# Reshaping a nanobody against a halobacterial RelE/ParE toxin

The surface this nanobody covers is mostly helical, with a strand running along one side and acidic side chains lying next to hydrophobic ones. It belongs to a type II toxin-antitoxin system RelE/ParE family toxin from Halobacteria, and the sequence may represent just one domain.

Target: MPLTVSEVTLHTEYVFSDLSSSKFSDQDKEDVLDDVDELREQLTTWNRYLNQSLGTLTTDGPHTVYRRRVGDLRSYFVRDGDTLWCIGVGERKNTYDRDLDKIIKRADTL

Starting nanobody: QVQLVESGGGLVQAEGSLRLSCLVSGDYPGVLLDGWYRQAPGKQREFVARILFDGSISYADSVRGRFTISKDNSKKTLYLQMGSLQPEDTAVYYCRLIDRRFYWGQGTQVTVSS

Here is the predicted structure of the unmutated complex.
């Protein structure tokens, strides 16, 4: 499994859909967007390995799902080739099982 | 490809005004203009003003009431109207665009003299 990516991309349709929920404050939305940009800098400008910046979740399918804490939120990422996609956001208090069904379905559309 | 070009910076006396522009070049619909950030010498880049994807507007406390962010989608341009400028507003000002990738401009210098 490659340890680095050359690009970090935000799936705006999926991520904005998640963030439009009334449970997320304007500050939550700002924090997630700023955090993805910070992650991009770490991975592509500073060439950090994925596991230095992200946690990994085990799945049954072909996708490796990565996660990252953003305050009380959790952002989810999948890799497609040399690109890391931010593909979803959930509340940190939720179990991974609920979020993972959504993320895996979205990853299949990439 | 997408490029951001900031303009409108310069030297201004305290209590003066400037209007910054950020032009998005490139042939790509669906552009989300995000906002303005600044970096003073020896400091980290900080948020100034933004228009969120749902249209809401947010300002840093240090500029609230003095700066106004706006955009003109037909011109693919983001604006920052800066009033009542003070020496502590001296910085390089950057715009950011989110369109699946994150894009930053090269910045425009604003210098406020006493």
């Amino acid at each position: 499994m490659p340890l680095t990516v050359s690009e970090v991309t935000l799936h705006t349709e999926y991520v904005f859909s998640d963030l439009s929920s009334s449970k997320f404050s304007d500050q939550d939305k700002e924090d997630v967007l700023d955090d993805v940009d910070e992650l991009r800098e770490q991975l592509t400008t500073w060439n950090r390995y994925l596991n230095q910046s992200l946690g990994t979740l085990t799945t049954d399918g072909p996708h490796t799902v990565y996660r990252r804490r953003v305050g009380d939120l959790r952002s989810y990422f999948v890799r497609d080739g040399d690109t890391l996609w931010c593909i979803g956001v959930g509340e940190r208090k939720n179990t991974y099982d609920r979020d993972l069904d959504k993320i895996i379905k979205r990853a299949d559309t990439l | 490809q997408v490029q951001l070009v900031e303009s409108g910076g310069g030297l201004v006396q305290a209590e003066g005004s400037l209007r910054l522009s950020c032009l998005v070049s490139g042939d790509y619909p669906g552009v989300l203009l995000d906002g303005w950030y600044r970096q003073a010498p020896g400091k980290q880049r900080e948020f100034v003003a933004r228009i969120l994807f749902d249209g809401s507007i947010s300002y840093a406390d240090s500029v609230r009431g003095r700066f106004t962010i706006s955009k003109d989608n037909s011109k693919k341009t983001l604006y920052l109207q800066m009033g009542s400028l003070q020496p502590e507003d001296t910085a390089v000002y950057y715009c950011r665009l989110i369109d699946r990738r994150f894009y930053w401009g090269q910045g425009t210098q604003v210098t406020v003299s006493s």

Every structure and binding outcome here is a computational prediction, not an observation. Numbering runs sequentially along each chain, not by an antibody scheme. Each candidate changes the binder and is compared with the reference, the best design so far.

## 1. F53E

Q: The binder's Phe53, in CDR2, rests against the target's Phe16, Leu19 and Lys29. What does F53E do?

A: It ranks far worse, with no reliable binding pose. Burying a charge beside Phe16 and Leu19 probably costs more than pairing with Lys29 could repay.

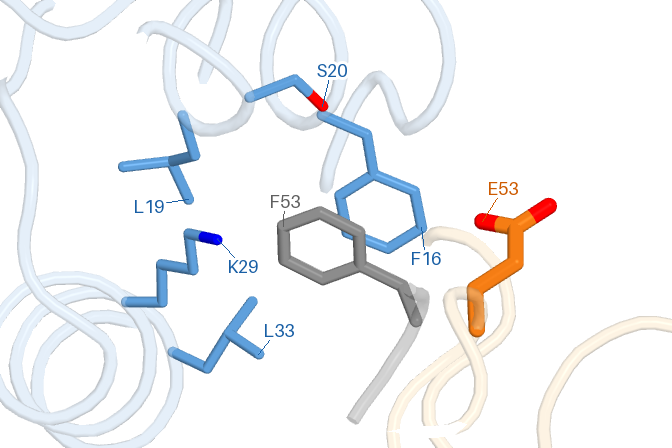
F53E on the reference pose near target Phe16, Leu19 and Lys29, with the old side chain gray, the new one orange and target residues blue. Dashes in these pictures mark polar contacts in a single prediction; the text follows the consensus of the predictions, so the two can differ.

## 2. R50H+R96Y

Q: Binder Arg50 (CDR2) touches target Glu30 and forms a salt bridge with Asp34, while binder Arg96 (CDR3) pairs with Asp34 and Asp37. How does R50H+R96Y fare?

A: Predicted affinity decreases sharply, and the binder's placement becomes uncertain. Removing positive charge opposite an acidic helix is a plausible cause, though neither change is isolated.

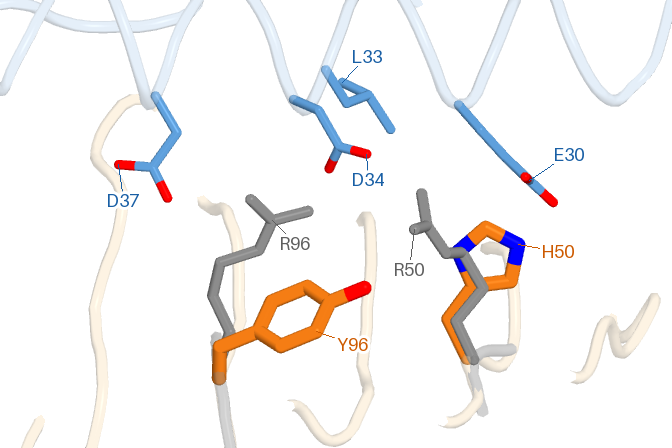
R50H+R96Y on the reference pose, beside target Glu30, Asp34 and Asp37.

## 3. R50K+I98Y

Q: Binder Arg50 meets target Glu30 and Asp34, and Ile98 in CDR3 leans on the target's Leu33. What comes of R50K+I98Y?

A: The pair is predicted to be very harmful and yields no trustworthy complex. Lysine preserves the charge, so its different shape or crowding by tyrosine may be responsible.

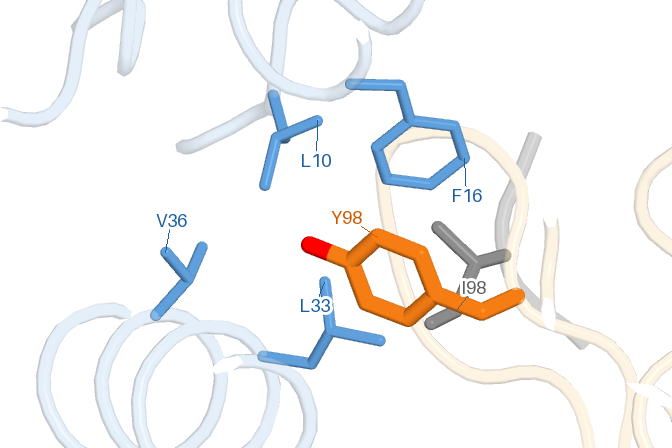
I98Y near target Leu10, Phe16, Leu33 and Val36.

## 4. R96G

Q: Binder Arg96 makes salt bridges to target Asp34 and Asp37. What happens with R96G alone?

A: This candidate ranks far worse and cannot be placed with confidence. The single change suggests that those salt bridges anchor the binder, although glycine may also loosen the base of CDR3.

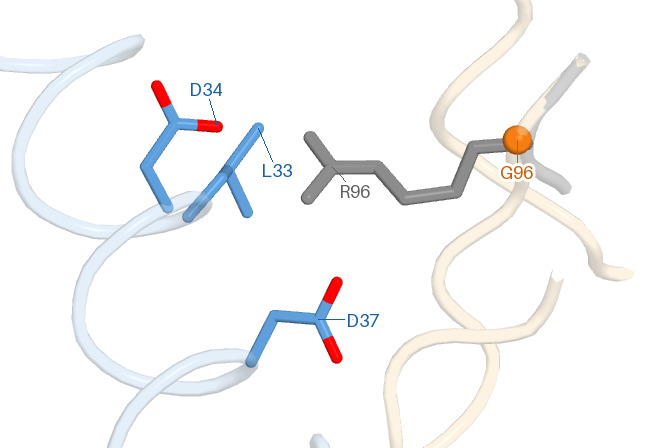
R96G on the reference pose, facing target Asp34 and Asp37.

## 5. R50K+F53Y

Q: R50K+F53Y makes conservative swaps at binder Arg50, against target Glu30 and Asp34, and at Phe53, against target Phe16, Leu19 and Lys29. What follows?

A: A large decrease in predicted affinity, with no dependable pose. Lysine's shorter reach or tyrosine's extra hydroxyl could each upset the fit.

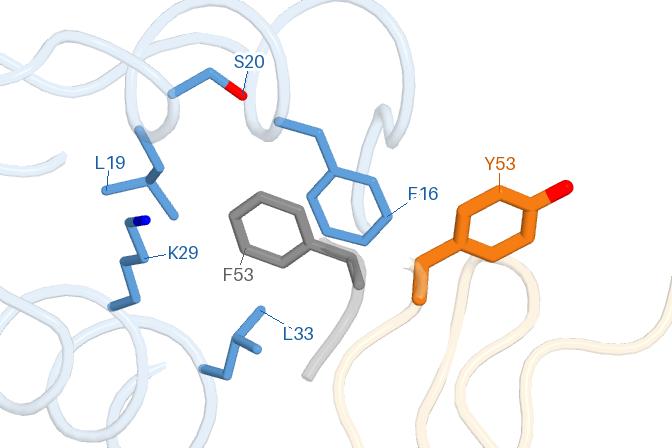
F53Y on the reference pose, near target Phe16, Leu19 and Lys29.

## 6. F53L

Q: F53L replaces the binder's ring beside target Phe16, Leu19 and Lys29 with a smaller, branched hydrophobic group. How does it rank?

A: It ranks worse, though less drastically than the earlier candidates, and its pose is uncertain. Hydrophobicity alone evidently does not reproduce the reference's fit.

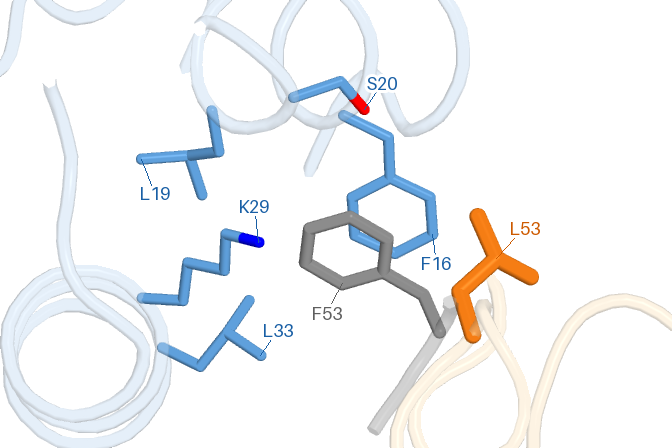
F53L on the reference pose, beside target Phe16, Leu19 and Lys29.

## 7. F53L+R100T

Q: Binder Phe53 contacts target Phe16, Leu19 and Lys29, while Arg100 in CDR3 makes a backbone-to-backbone hydrogen bond with target Leu10. What about F53L+R100T?

A: It ranks far worse, without a credible pose. The drop exceeds that for F53L alone, so threonine seems to add a cost, perhaps because branching near the backbone disturbs the loop.

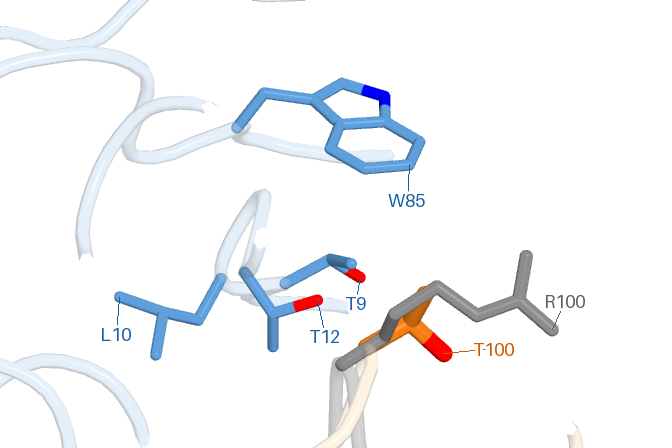
R100T near target Thr9, Leu10, Thr12 and Trp85.

## 8. R50N+F53W

Q: Binder Arg50 reaches target Glu30 and Asp34, and Phe53 lies against target Phe16, Leu19 and Lys29. What is the effect of R50N+F53W?

A: The combination is predicted to be strongly harmful, leaving the complex unresolved. Asparagine cannot form a salt bridge and tryptophan may be too large, but their effects cannot be separated.

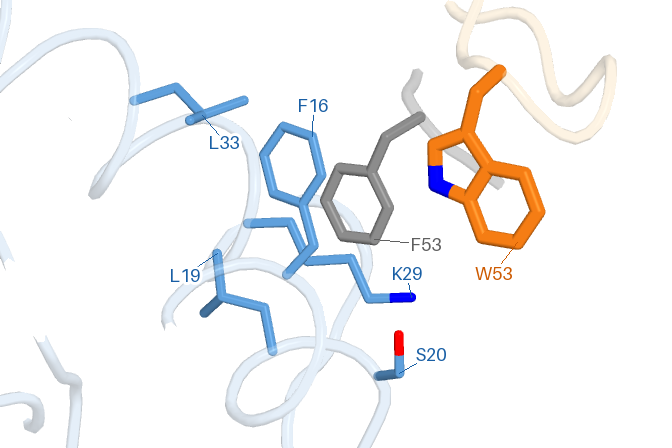
F53W on the reference pose, by target Phe16, Leu19 and Lys29.

## 9. I98M+R100L

Q: In the binder's CDR3, Ile98 touches the target's Leu33 and the Arg100 backbone bonds to target Leu10. Where does I98M+R100L land?

A: It ranks far worse, with no settled pose. Flexible methionine might fit less snugly than isoleucine, but the contacts offer no clear explanation.

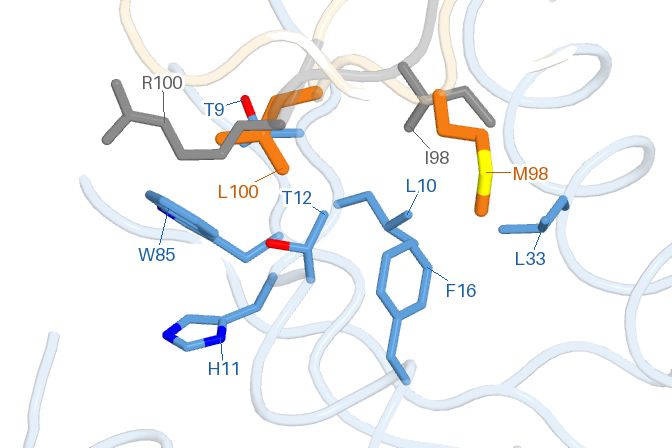
I98M+R100L on the reference pose, near target Leu10, Leu33 and Trp85.

## 10. R50I+F102D

Q: Binder Arg50 contacts target Glu30 and Asp34, and Phe102 in CDR3 covers target Val36, Asp37 and Arg40. What does R50I+F102D bring?

A: Predicted affinity decreases steeply, and no convincing pose emerges. One suspect is the new aspartate, which replaces a broad hydrophobic ring with negative charge beside Asp37.

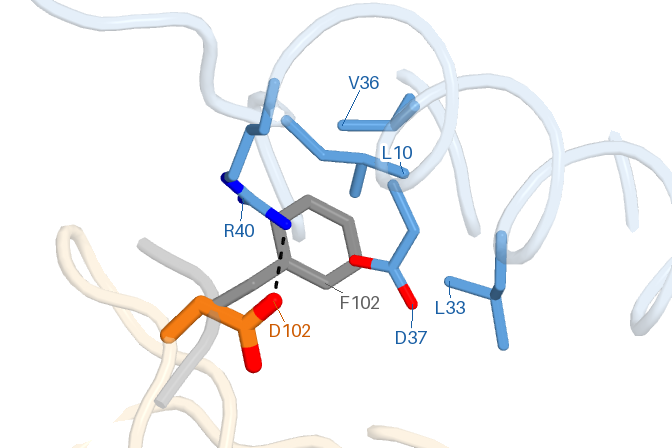
F102D beside target Val36, Asp37 and Arg40.

## 11. L52P+S56N

Q: In the binder's CDR2, Leu52 sits against target Asp26 and Glu30, while Ser56 grazes Asp26. How does L52P+S56N compare?

A: It ranks far worse, and its position on the target is unclear. Proline may distort the loop and lose leucine's contacts, though asparagine could contribute too.

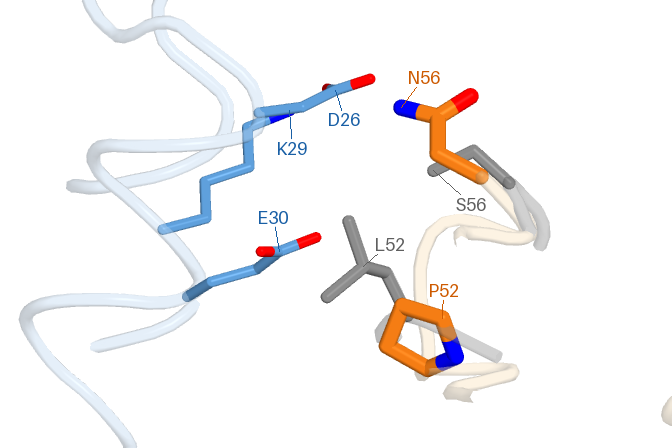
L52P+S56N on the reference pose, near target Asp26, Lys29 and Glu30.

## 12. P29S+D99S

Q: Neither binder Pro29 in CDR1 nor Asp99 in CDR3 has a consistent target contact. What does P29S+D99S do?

A: It ranks far better and becomes the reference. Ser29 still has no regular partner, and Ser99 only brushes target Leu10 and Thr12. Elsewhere, binder Leu32 gains contact with the target's Thr12 and Leu33, and binder Leu52 with target Lys29. Binder Arg50 loses its salt bridge to target Asp34, and binder Trp104 its hydrogen bond to Asp37.

The benefit looks indirect. Removing proline may let CDR1 settle, and removing aspartate may ease repulsion from an acidic target, but neither is tested alone.

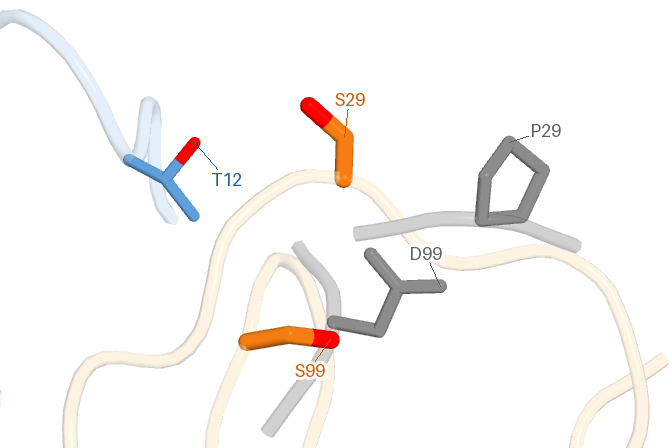
P29S+D99S with target Thr12.

## 13. R50I+R100A

Q: Binder Arg50 now leans on target Glu30 and forms a salt bridge with it. Arg100 touches target Trp85 and keeps its backbone bond to Leu10. What follows from R50I+R100A?

A: Predicted affinity increases, and both changes carry forward. Ile50 still touches Glu30, while Ala100 leaves Trp85 but retains the backbone bond. Neither arginine appears essential in this background, although the contacts do not explain the gain. R50I also featured in candidate 10, suggesting that F102D or the older background caused that drop.

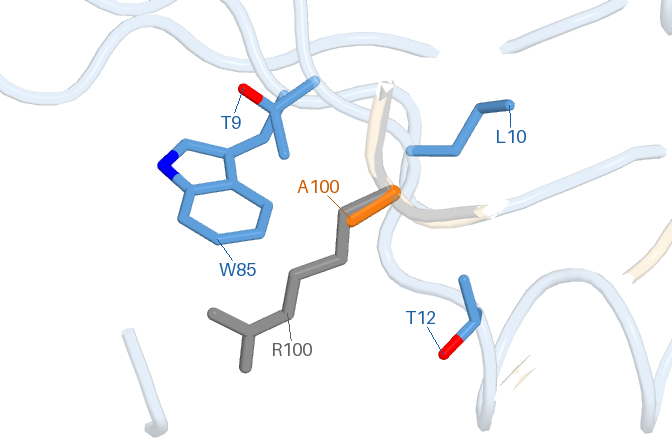
R100A beside target Thr9, Leu10, Thr12 and Trp85.

## 14. S56Y+F102S

Q: Binder Ser56 only skims target Asp26, while Phe102 now spans target Leu10, Val36, Asp37 and Arg40. How does S56Y+F102S fare?

A: The pair is predicted to be very harmful. Tyr56 rests on Asp26 and Ser102 hydrogen-bonds to Asp37, but the phenylalanine's broad contact disappears. Binder Leu32 also loses target Thr12 and Val15, and binder Ser58 its bond to target Glu30. Together with candidate 10, this points toward the missing ring, without isolating it.

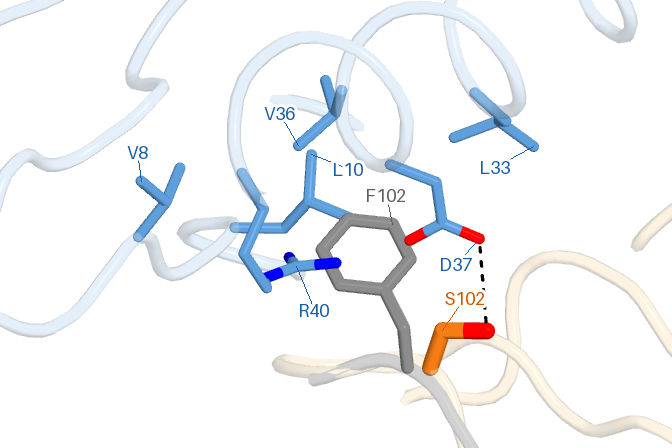
F102S near target Leu10, Val36, Asp37 and Arg40.

## 15. F53G

Q: Binder Phe53 currently contacts target Phe16, Leu19, Ser20 and Lys29. What happens when F53G removes its side chain?

A: The change is predicted to be helpful and joins the reference. Gly53 has only a glancing contact with Phe16, but binder Asp54 now lies against that ring and escapes the like charge of target Asp26. Binder Ser58 switches its hydrogen bond from target Glu30 to Asp26, and framework Tyr37 bonds to Glu30. Binder Arg101 loses its close packing with target Glu7.

Glycine probably lets CDR2 reseat in a way that glutamate, leucine, tyrosine and tryptophan may not. Those were tried in the starting design, however, so the background could also matter.

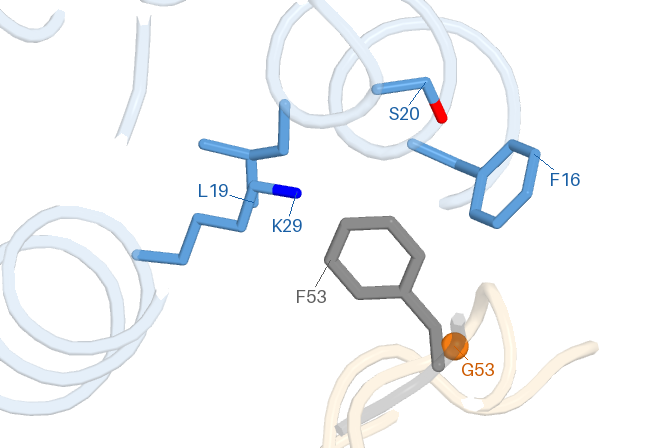
F53G near target Phe16, Leu19, Ser20 and Lys29.

## 16. L52R

Q: Binder Leu52 now nestles against target Asp26 and Lys29. What does L52R do between these opposite charges?

A: Predicted affinity decreases greatly, and no reliable pose remains. Arginine could pair with Asp26, but its length and repulsion from Lys29 probably outweigh that. With candidate 11, this suggests that leucine's shape suits the site.

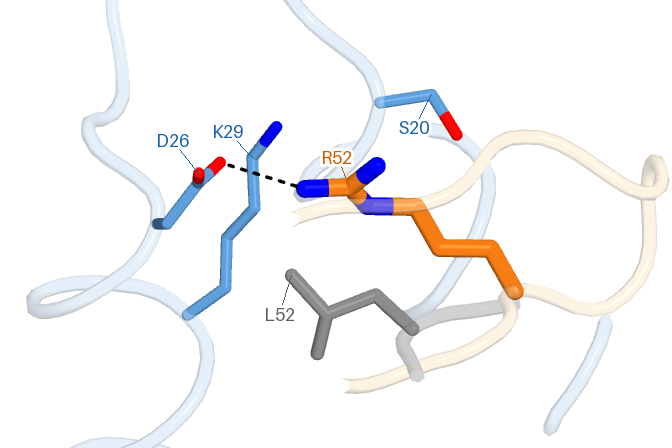
L52R beside target Ser20, Asp26 and Lys29.

## 17. G30S+A100E

Q: Binder Gly30 in CDR1 lightly touches target Thr12, and Ala100 holds the backbone bond to target Leu10. What is the result of G30S+A100E?

A: The pair is predicted to be harmless, ranking about the same, so the reference stays. Ser30 remains marginal, while Glu100 keeps the backbone bond and meets target Thr9. Binder Ser29 gains a hydrogen bond to target Thr12, and Arg101 again lies against target Glu7. These contacts bring no clear gain, perhaps because they are exposed to water.

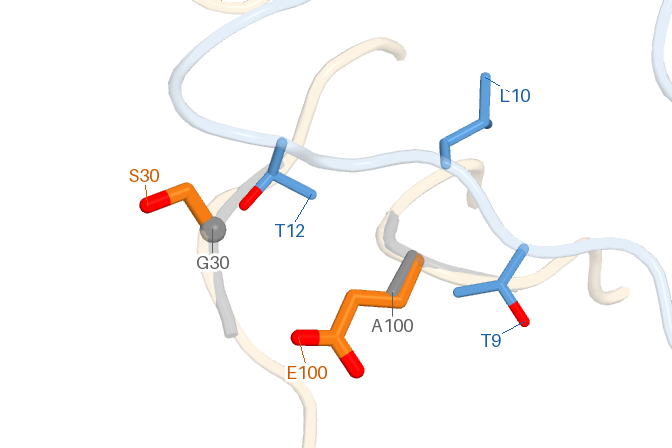
G30S+A100E near target Thr9, Leu10 and Thr12.

## 18. L32F+I98Y

Q: Binder Leu32 in CDR1 sits among the target's Leu10, Thr12, Val15, Phe16 and Leu33, and binder Ile98 touches that same Leu33. What about L32F+I98Y?

A: It ranks far worse, with no believable pose. The aromatic rings probably overfill a patch already well occupied, though either could be the main problem.

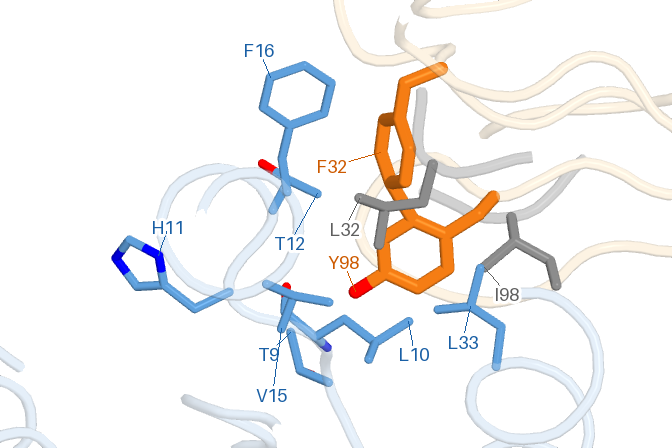
L32F+I98Y on the reference pose, near target Leu10, Val15, Phe16 and Leu33.

## What this target wants from a binder

The best design is candidate 15, which carries P29S+R50I+F53G+D99S+R100A. It ranks far better than the start, and its interface is predicted with confidence.

Final nanobody: QVQLVESGGGLVQAEGSLRLSCLVSGDYSGVLLDGWYRQAPGKQREFVAIILGDGSISYADSVRGRFTISKDNSKKTLYLQMGSLQPEDTAVYYCRLISARFYWGQGTQVTVSS

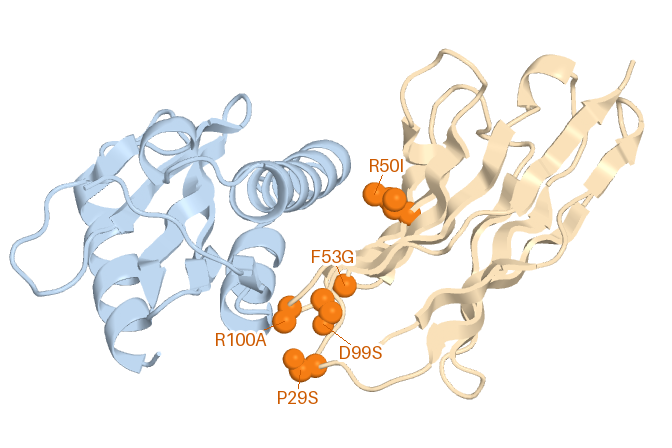
The final complex, with the target pale blue, the binder pale orange and side chains that differ from the start as orange spheres.

The predictions favor aliphatic side chains at binder positions 32 and 98, over the hydrophobic patch around the target's Leu33, and a phenylalanine at 102, across target Leu10, Val36, Asp37 and Arg40. Enlarging the former or shrinking the latter looks risky, though that evidence comes from paired changes.

On the acidic helix, the clearest preference is for binder Arg96, which in the final model pairs with target Glu30, Asp34 and Asp37. Binder Ile50 suffices beside Glu30, and framework Tyr37 and Trp104 supply hydrogen bonds to Glu30 and Asp37 respectively. Along the target's strand, binder position 100 bonds to Leu10 through its backbone and accepts alanine or glutamate, while binder Arg101 pairs with Glu7.

In CDR2, the predictions favor Leu52 against target Asp26 and Lys29, followed by glycine at 53. This arrangement has binder Asp54 pairing with Lys29, and binder Ser56 and Ser58 bonding to Asp26. Serines at binder positions 29 and 99 are favored together, despite making little direct contact. The clearest changes to avoid, each predicted to be very harmful on its own, are glycine at 96, arginine at 52 and glutamate at 53.